An antibody Fv against a Cas2 protein

The target is a putative Cas2 from Rhodospirillales, a member of a family of CRISPR-associated proteins. The site is a helical surface that mixes charged side chains with nonpolar ones.

Target sequence: MIVICLSDTADRFHGFLRSVMLNVHPGVYVSMDLDKGSRERIWDILTRWWEAEPRGMVLMIHRDTRKSMDLDLRSLGAPKRTIVDYDDHYALRRKATE

Starting Fv: VH: QITLKESGPTLVKPTQTLTLTCTVSGFSLTSFAVHWIRQPPGKALEWLGVIYPSGLTFYNAAFMSRLTITKDNSKNQVVLTMNNMDPVDTATYYCAREGRYLDGFAYWGQGTLVTVSS VL: DIQMTQSPSSLSASVGDRVTITCKASQDIIFFVAWYQQKPGKAPKLLIYDATSLHTGVPDRFSGSGYGTDFTFTISSLQPEDIATYFCQQFFFPPFTFGQGTKLEIK

Backbone model:
Amino acid sequence: MIVICLSDTADRFHGFLRSVMLNVHPGVYVSMDLDKGSRERIWDILTRWWEAEPRGMVLMIHRDTRKSMDLDLRSLGAPKRTIVDYDDHYALRRKATE
Amino acid sequence: QITLKESGPTLVKPTQTLTLTCTVSGFSLTSFAVHWIRQPPGKALEWLGVIYPSGLTFYNAAFMSRLTITKDNSKNQVVLTMNNMDPVDTATYYCAREGRYLDGFAYWGQGTLVTVSS
Amino acid sequence: DIQMTQSPSSLSASVGDRVTITCKASQDIIFFVAWYQQKPGKAPKLLIYDATSLHTGVPDRFSGSGYGTDFTFTISSLQPEDIATYFCQQFFFPPFTFGQGTKLEIK
């Protein structure tokens, strides 16, 4: 249960994700069947490619029962955000840089 | 210079637990995953498992019931623990790291031969 | 799990010969294949990554090709120091699996 969103990344990011995930919308990829080892491998590949040629943004959302809403968020090229539980509401909190 | 070095006992009796330590240098365990791979004498390499920078582990299903990989980032150490050793587990054990740009296992330890016999 | 089927299991050739080893993946792995050389008593040495790219310091008589499921490793002109066992390995998804190996000997 993984969602990956690409914005303005190089074409090889899209080509790779199409080989392992379902492209449900331009720049949006989904999989229900990838295990945690495969998820971590996908993230490692995207991270290495992004670091070699920093361009665009990558967001990954996956299920994590240890986090708020049972979700974990990771990003490249965008401010990190976390889901917080605040008096019966969920909100996105932007992490201060540095 | 990037290095990995395996250390631990070279002889283990059947049913005992093997503990091997991989000591790394020239890179941080917070930035790179470390893998364990073994090779029985005269046979193919077998991938055992990985510990990622986050501490997340993933194991080969053939070994997962008796395999644990842990690390201490501050000591530059990755530890393999394998329970219930059997003579068929006699092999050279390696730790290895991927290259920086997905260029395979570019860095290997020298390996340590572990013999399992009574 | 992704299976890597390597052939032949052993090979004998003369110095100067062209040597070809093949590897087939059980599923599409794009180009995430590495090739290793291993001499007796030594750790594997990475030769080729991403199916076709030479690792730093590797002589250009070594080459790789392929995409998807079928991969080929070639030594263009065999040298005496190339006596070793050669392995393919998929580097796409864990468990990262290896071919059974090809033992190369000089006639």

Residues are numbered sequentially along each chain, not by an antibody numbering scheme, and those of the Fv are marked heavy or light. All the structures and changes in binding described here come from computation, and none has been measured.

In the starting model, the heavy chain's second loop lies against target D35, K36, G37 and E40, while its third loop reaches R41, I45, R48 and A52. The light chain sets a cluster of phenylalanines against target F16, V20, R41, I42, I45 and W49. Each mutant is made from the working design, meaning the best sequence so far, and is compared with it.

The double swap heavy A33M/D103F is predicted to bind much more tightly than the starting Fv. Neither original residue has a steady contact with the target. Heavy M33 only grazes target D44, but heavy F103, in the third loop, lies against target R41, I45, R48 and W49. Target R48 also gains a salt bridge with heavy E98 and a hydrogen bond with the backbone of heavy G99, while heavy F58 trades target D35 for E40. A phenyl ring plausibly suits isoleucine, tryptophan and the hydrocarbon stems of arginines better than a carboxylate does, although this mutant cannot divide the credit between its swaps. Both enter the working design.

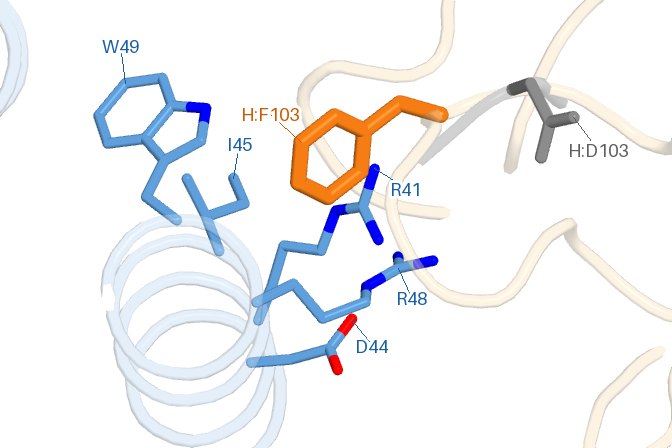
Heavy D103F beside target R41, D44, I45, R48 and W49, with the old side chain in gray, the new one in orange and the target's residues in blue. Throughout, dashed lines are the polar contacts of just the one model drawn; only those that persist from model to model count as bonds in the text.

Heavy Y52N/F58T is far less likely to bind, by the model. In the working design, heavy Y52 rests on target E40, and heavy F58 covers target K36, G37 and E40. The mutant cannot be placed reliably on the target, so its contacts are unknown. Small polar side chains probably fail to cover the surface that the rings do, but either swap could be responsible. Both rings stay.

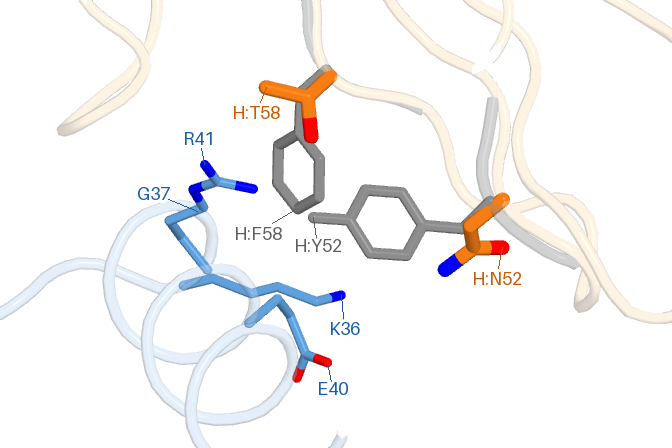
Heavy Y52N/F58T laid onto the working design's pose, with target K36, G37, E40 and R41.

With light F32H, the modelled interaction gets much weaker. Light F32, in the first loop, meets a hydrophobic patch formed by target F16, I45 and W49, and the histidine mutant has no dependable docked structure. Histidine keeps a flat ring but adds nitrogens that need hydrogen-bond partners, which this patch may be unable to supply. The swap is set aside.

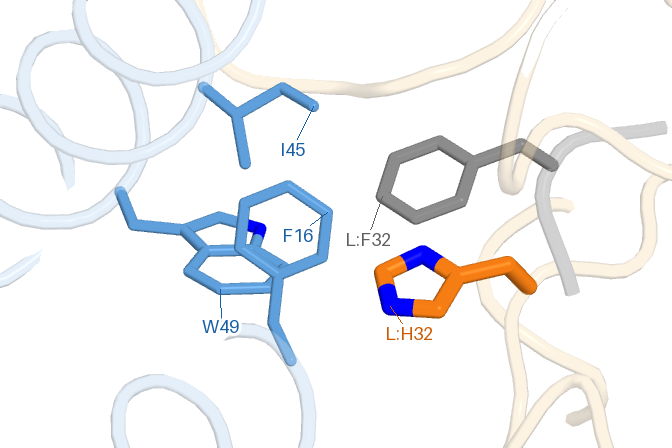
Light F32H with target F16, I45 and W49.

Heavy F103Y is predicted to weaken binding greatly. Like phenylalanine, the tyrosine contacts target R41, I45 and R48, and it even adds a hydrogen bond to the backbone of I45. Target W49, however, loses contact with this position and with light F31 and F32. Making room for the hydroxyl seems to disturb the packing around the tryptophan, at a cost the new bond does not repay. Heavy F103 is retained.

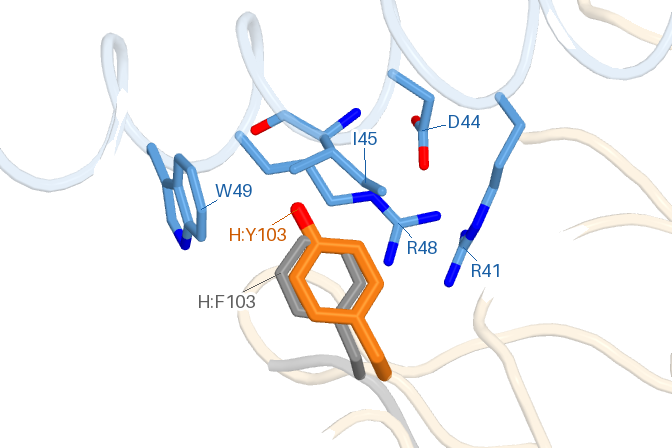
Heavy F103Y among target R41, D44, I45, R48 and W49.

The mutant light F93I is predicted to bind more weakly. From the third light loop, the phenylalanine spans target V20, S38, R41 and I42, whereas isoleucine only brushes S38 and R41. Both side chains are hydrophobic, so the likely difference is reach: the shorter, branched one no longer meets the nonpolar pair V20 and I42. The working design keeps the ring.

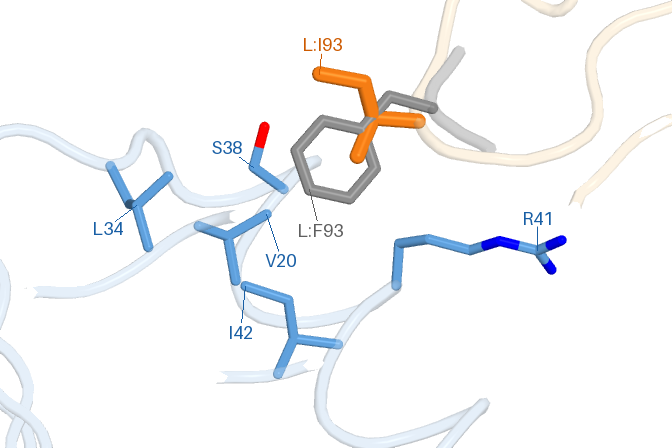
Light F93I with target V20, L34, S38, R41 and I42.

Heavy E98I makes binding far less likely, by the model, and is dropped. The glutamate, in the third heavy loop, forms salt bridges with target R41 and R48, though it also lies near the like charge of target D44. No trustworthy arrangement emerges for the mutant. Isoleucine cannot pair with either arginine, which suggests that their attraction is worth more than relief from the nearby aspartate.

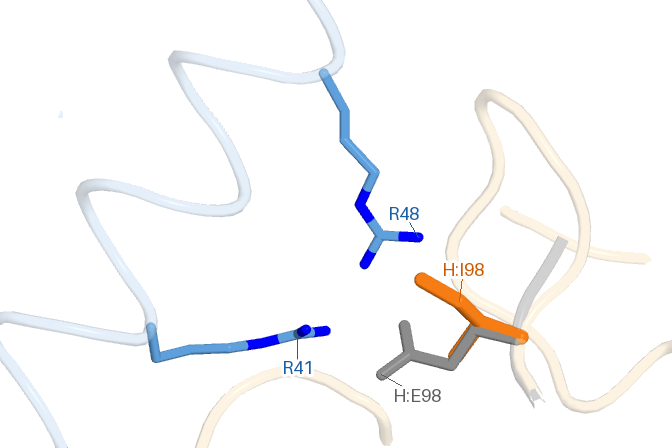
Heavy E98I laid onto the working design's pose, with target R41 and R48.

Light F91D leaves predicted binding about where it was. This third-loop position hydrogen-bonds to target R41 through the backbone, and aspartate preserves that bond, while heavy F103 loses contact with the same arginine. The added negative charge forms no salt bridge. A main-chain contact may explain why so drastic a change of side chain is tolerated. With no gain, the swap is not kept.

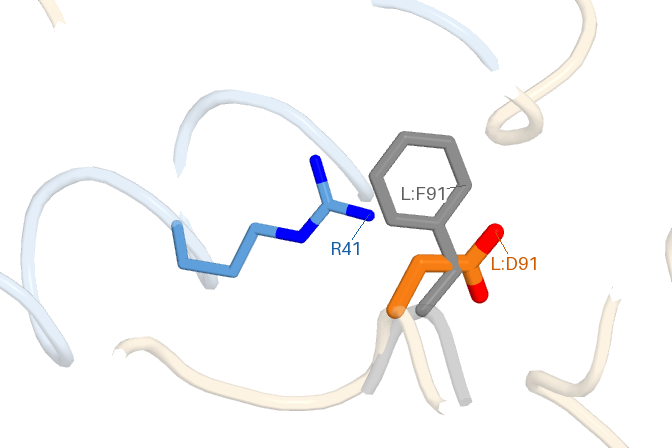
Light F91D beside target R41.

Combining heavy F103V with light F93V makes the modelled interaction much weaker. Between them, the original rings cover target V20, S38, R41, I42, I45, R48 and W49. The mutant's placement is too uncertain to give contacts, but valine is presumably too short to fill either space. That reading agrees with light F93I, although the cost of each valine is unknown. Neither is adopted.

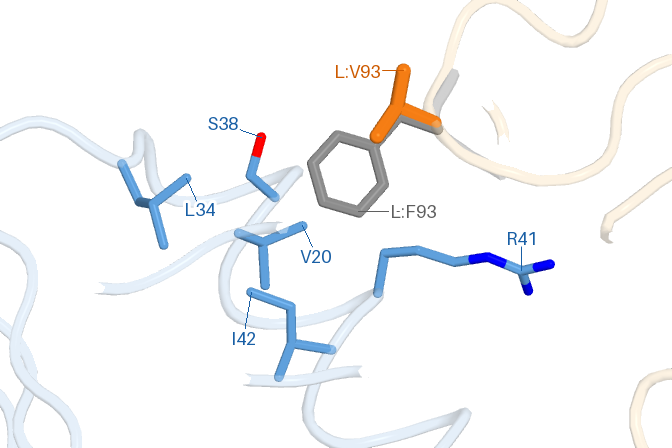
Light F93V laid onto the working design's pose, with target V20, L34, S38, R41 and I42.

Light F32L is predicted to bind about as well as the working design, which stays unchanged. Leucine gives up the ring's contacts with target F16 and W49 and keeps only a glancing touch on I45. An aromatic ring therefore appears dispensable here, and the trouble with histidine is more plausibly its polarity than its smaller size.

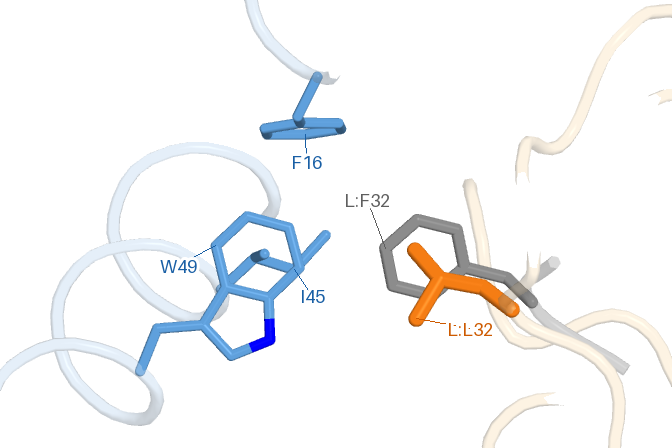
Light F32L with target F16, I45 and W49.

The isomeric swap, light F32I, is predicted to weaken binding and is not kept. Isoleucine sits against target I45 and, like leucine, misses F16 and W49. The contacts do not explain why the isomers differ. One possibility is that isoleucine's branch next to the backbone fits this loop less comfortably.

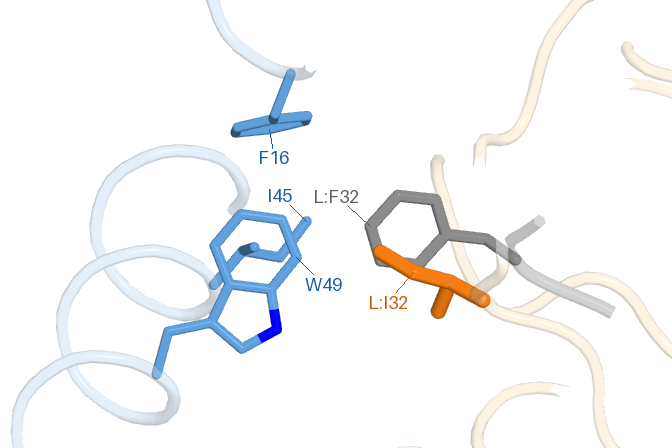
Light F32I with target F16, I45 and W49.

Heavy G99D makes little difference to the modelled interaction. The glycine's backbone hydrogen bond to target R48 gives way to a marginal contact between the aspartate and that arginine, with no salt bridge. Placing an acid near a base does not ensure that they pair, since the side chains must also point toward each other. Glycine remains.

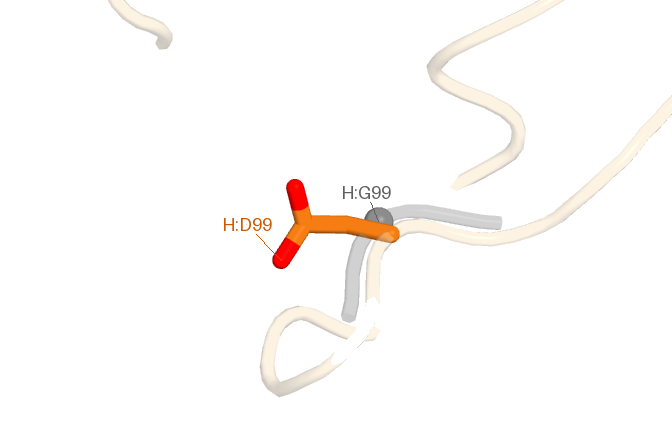
Heavy G99D, with no target residue near enough to be drawn.

Heavy L56E/E98Y is predicted to bind far more weakly. Heavy L56 ordinarily lies along target K36 and E40, and heavy E98 pairs with target R41 and R48. The model finds no reliable position for the mutant. A glutamate at heavy 56 could be repelled by target E40 as readily as attracted by K36, and tyrosine removes the charge at heavy 98. The effects cannot be separated, and both swaps are discarded.

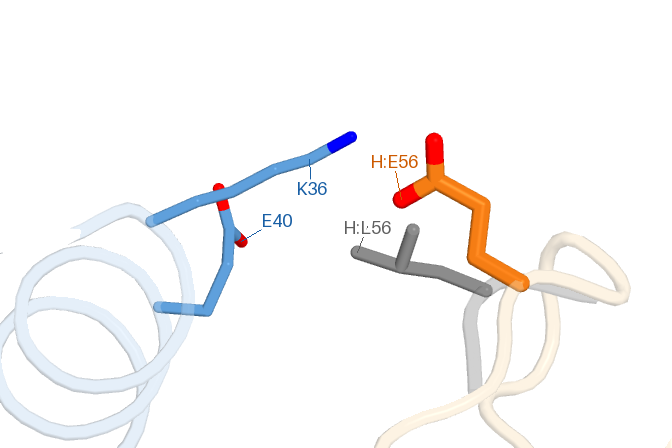
Heavy L56E laid onto the working design's pose, with target K36 and E40.

With light P94Y, the modelled interaction gets stronger. In the working design this third-loop proline contacts only target R41, whereas tyrosine also reaches G37. A glycine leaves the backbone of a helix exposed, and a flat ring can lie close against it. The added packing may outweigh the loss of the backbone hydrogen bond between light F92 and target R41. Light Y94 joins the working design.

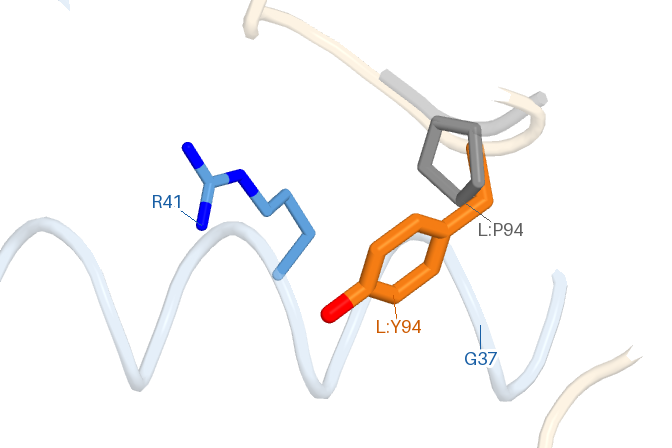
Light P94Y beside target G37 and R41.

Light I30H/F91W is less likely to bind, by the model. Light I30, in the first loop, touches target F16 and S19; histidine adds a hydrogen bond to S19 but loses F16. Light W91 keeps the backbone bond to target R41, yet that arginine loses its salt bridge with heavy E98 and its contact with heavy F103. Lost nonpolar packing or crowding by the tryptophan could each contribute. The pair is not carried forward.

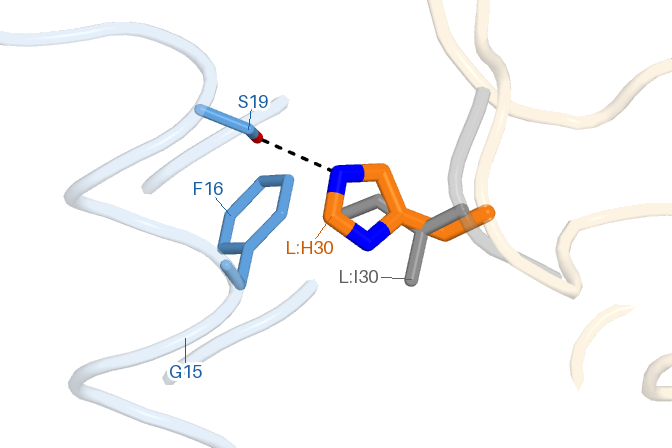
Light I30H with target G15, F16 and S19.

For light F92Y, predicted binding is essentially unchanged. The ring still lies against target F16 and V20, a hydrogen bond to target S19 appears, and the backbone bond to target R41 returns. Polar groups give up bonds to water when they pair with each other, which may be why these additions bring no net benefit. Light F92 stays.

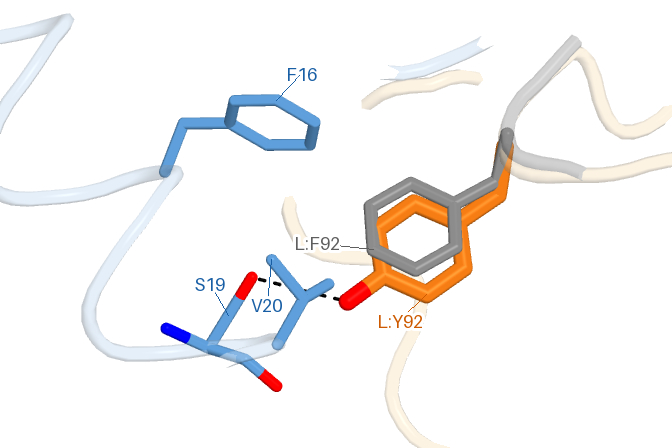
Light F92Y with target F16, S19 and V20.

Heavy E98D is about as likely to bind as the working design, by the model. The shorter acid keeps the salt bridge with target R48 and remains near D44, but no longer bridges to R41. That arginine also loses heavy F103, while gaining contact with light F91 and a backbone bond with light F92. An acid that pairs with target R48 thus seems sufficient, perhaps helped by these adjustments. The glutamate is retained.

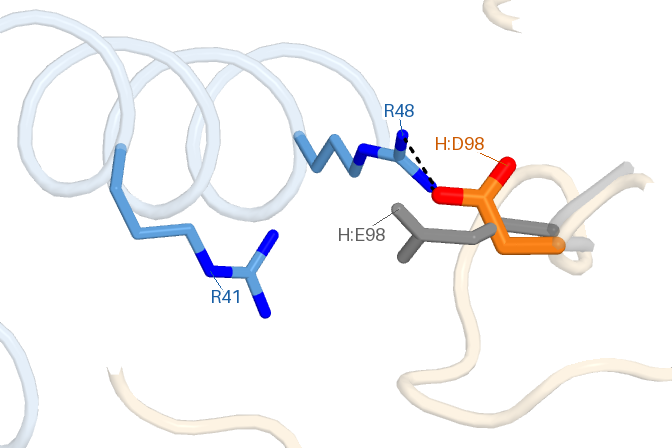
Heavy E98D with target R41 and R48.

Light F91T is predicted to strengthen binding. Threonine makes the same backbone hydrogen bond to target R41 as phenylalanine, and heavy F103 loses its contact with that arginine, so the contacts do not account for the gain. A compact, uncharged side chain may simply fit the loop better, an inference consistent with the aspartate and tryptophan mutants. Light T91 enters the working design.

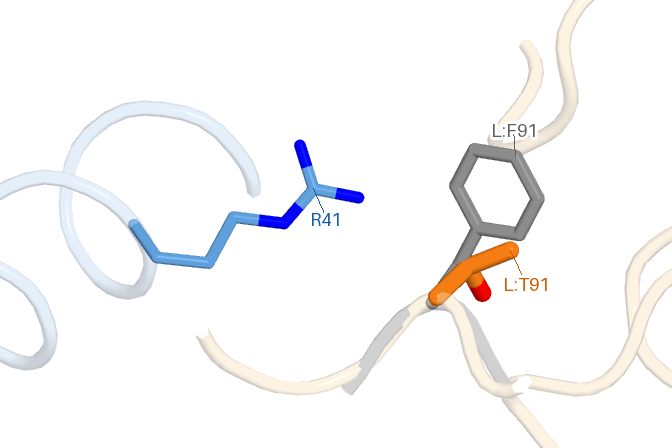
Light F91T beside target R41.

Heavy E98M is predicted to bind more weakly and is set aside. Methionine only skims target R41 and R48, where glutamate forms salt bridges, although light F92 regains its backbone bond to R41. Every mutant lacking an acid at heavy 98 fares worse, while aspartate holds level, which points to charge as the useful property.

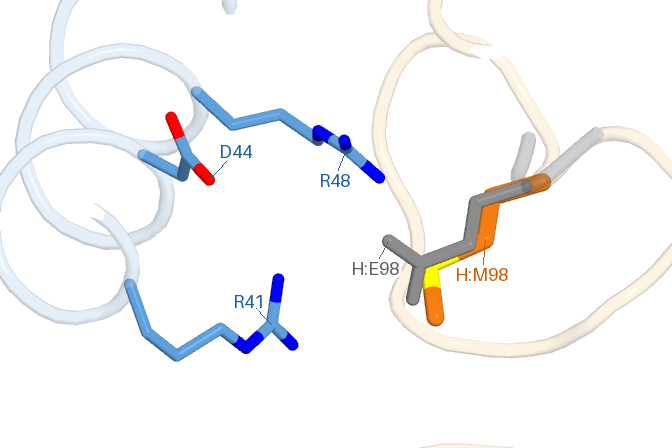
Heavy E98M with target R41, D44 and R48.

The best design of the series carries heavy A33M/D103F and light F91T/P94Y. It is predicted to bind much more tightly than the starting Fv, and its interface is modelled with confidence.

Final Fv: VH: QITLKESGPTLVKPTQTLTLTCTVSGFSLTSFMVHWIRQPPGKALEWLGVIYPSGLTFYNAAFMSRLTITKDNSKNQVVLTMNNMDPVDTATYYCAREGRYLFGFAYWGQGTLVTVSS VL: DIQMTQSPSSLSASVGDRVTITCKASQDIIFFVAWYQQKPGKAPKLLIYDATSLHTGVPDRFSGSGYGTDFTFTISSLQPEDIATYFCQQTFFYPFTFGQGTKLEIK

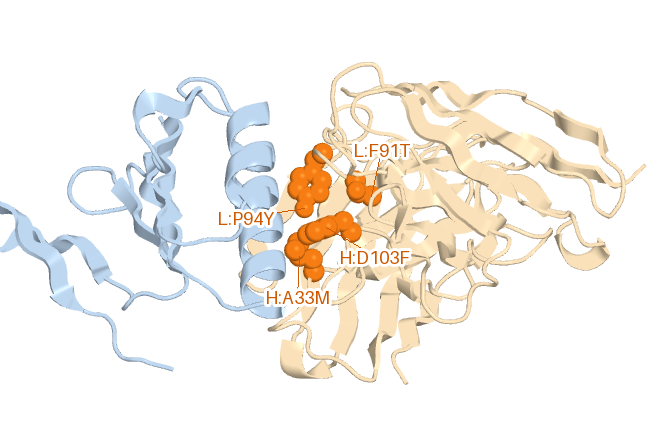
The whole final complex, with the target in pale blue, the Fv in pale orange and the side chains that differ from the start as orange spheres.

Against this target, the predictions favor an acid at heavy 98, facing target R41 and R48, amid closely fitted nonpolar side chains. They favor phenylalanine at heavy 103, against target I45, R48 and W49, and at light 93, reaching target V20 and I42. Tyrosine suits light 94, over target G37 and R41, and threonine suits light 91, where the backbone makes the contact. Light 32 accepts phenylalanine or leucine, and light 92 phenylalanine or tyrosine. The rings at heavy 52 and 58 are supported only as a pair, and heavy M33, which ends up against target D44, only in company with heavy F103.

The predictions disfavor removing the charge at heavy 98, shrinking the ring at light 93 to a branched aliphatic side chain, putting histidine or isoleucine at light 32, and adding a hydroxyl to heavy F103. No mutant that adds a side-chain hydrogen bond improves predicted binding, so at this site the models give priority to nonpolar fit and to the charge pairing with the target's arginines.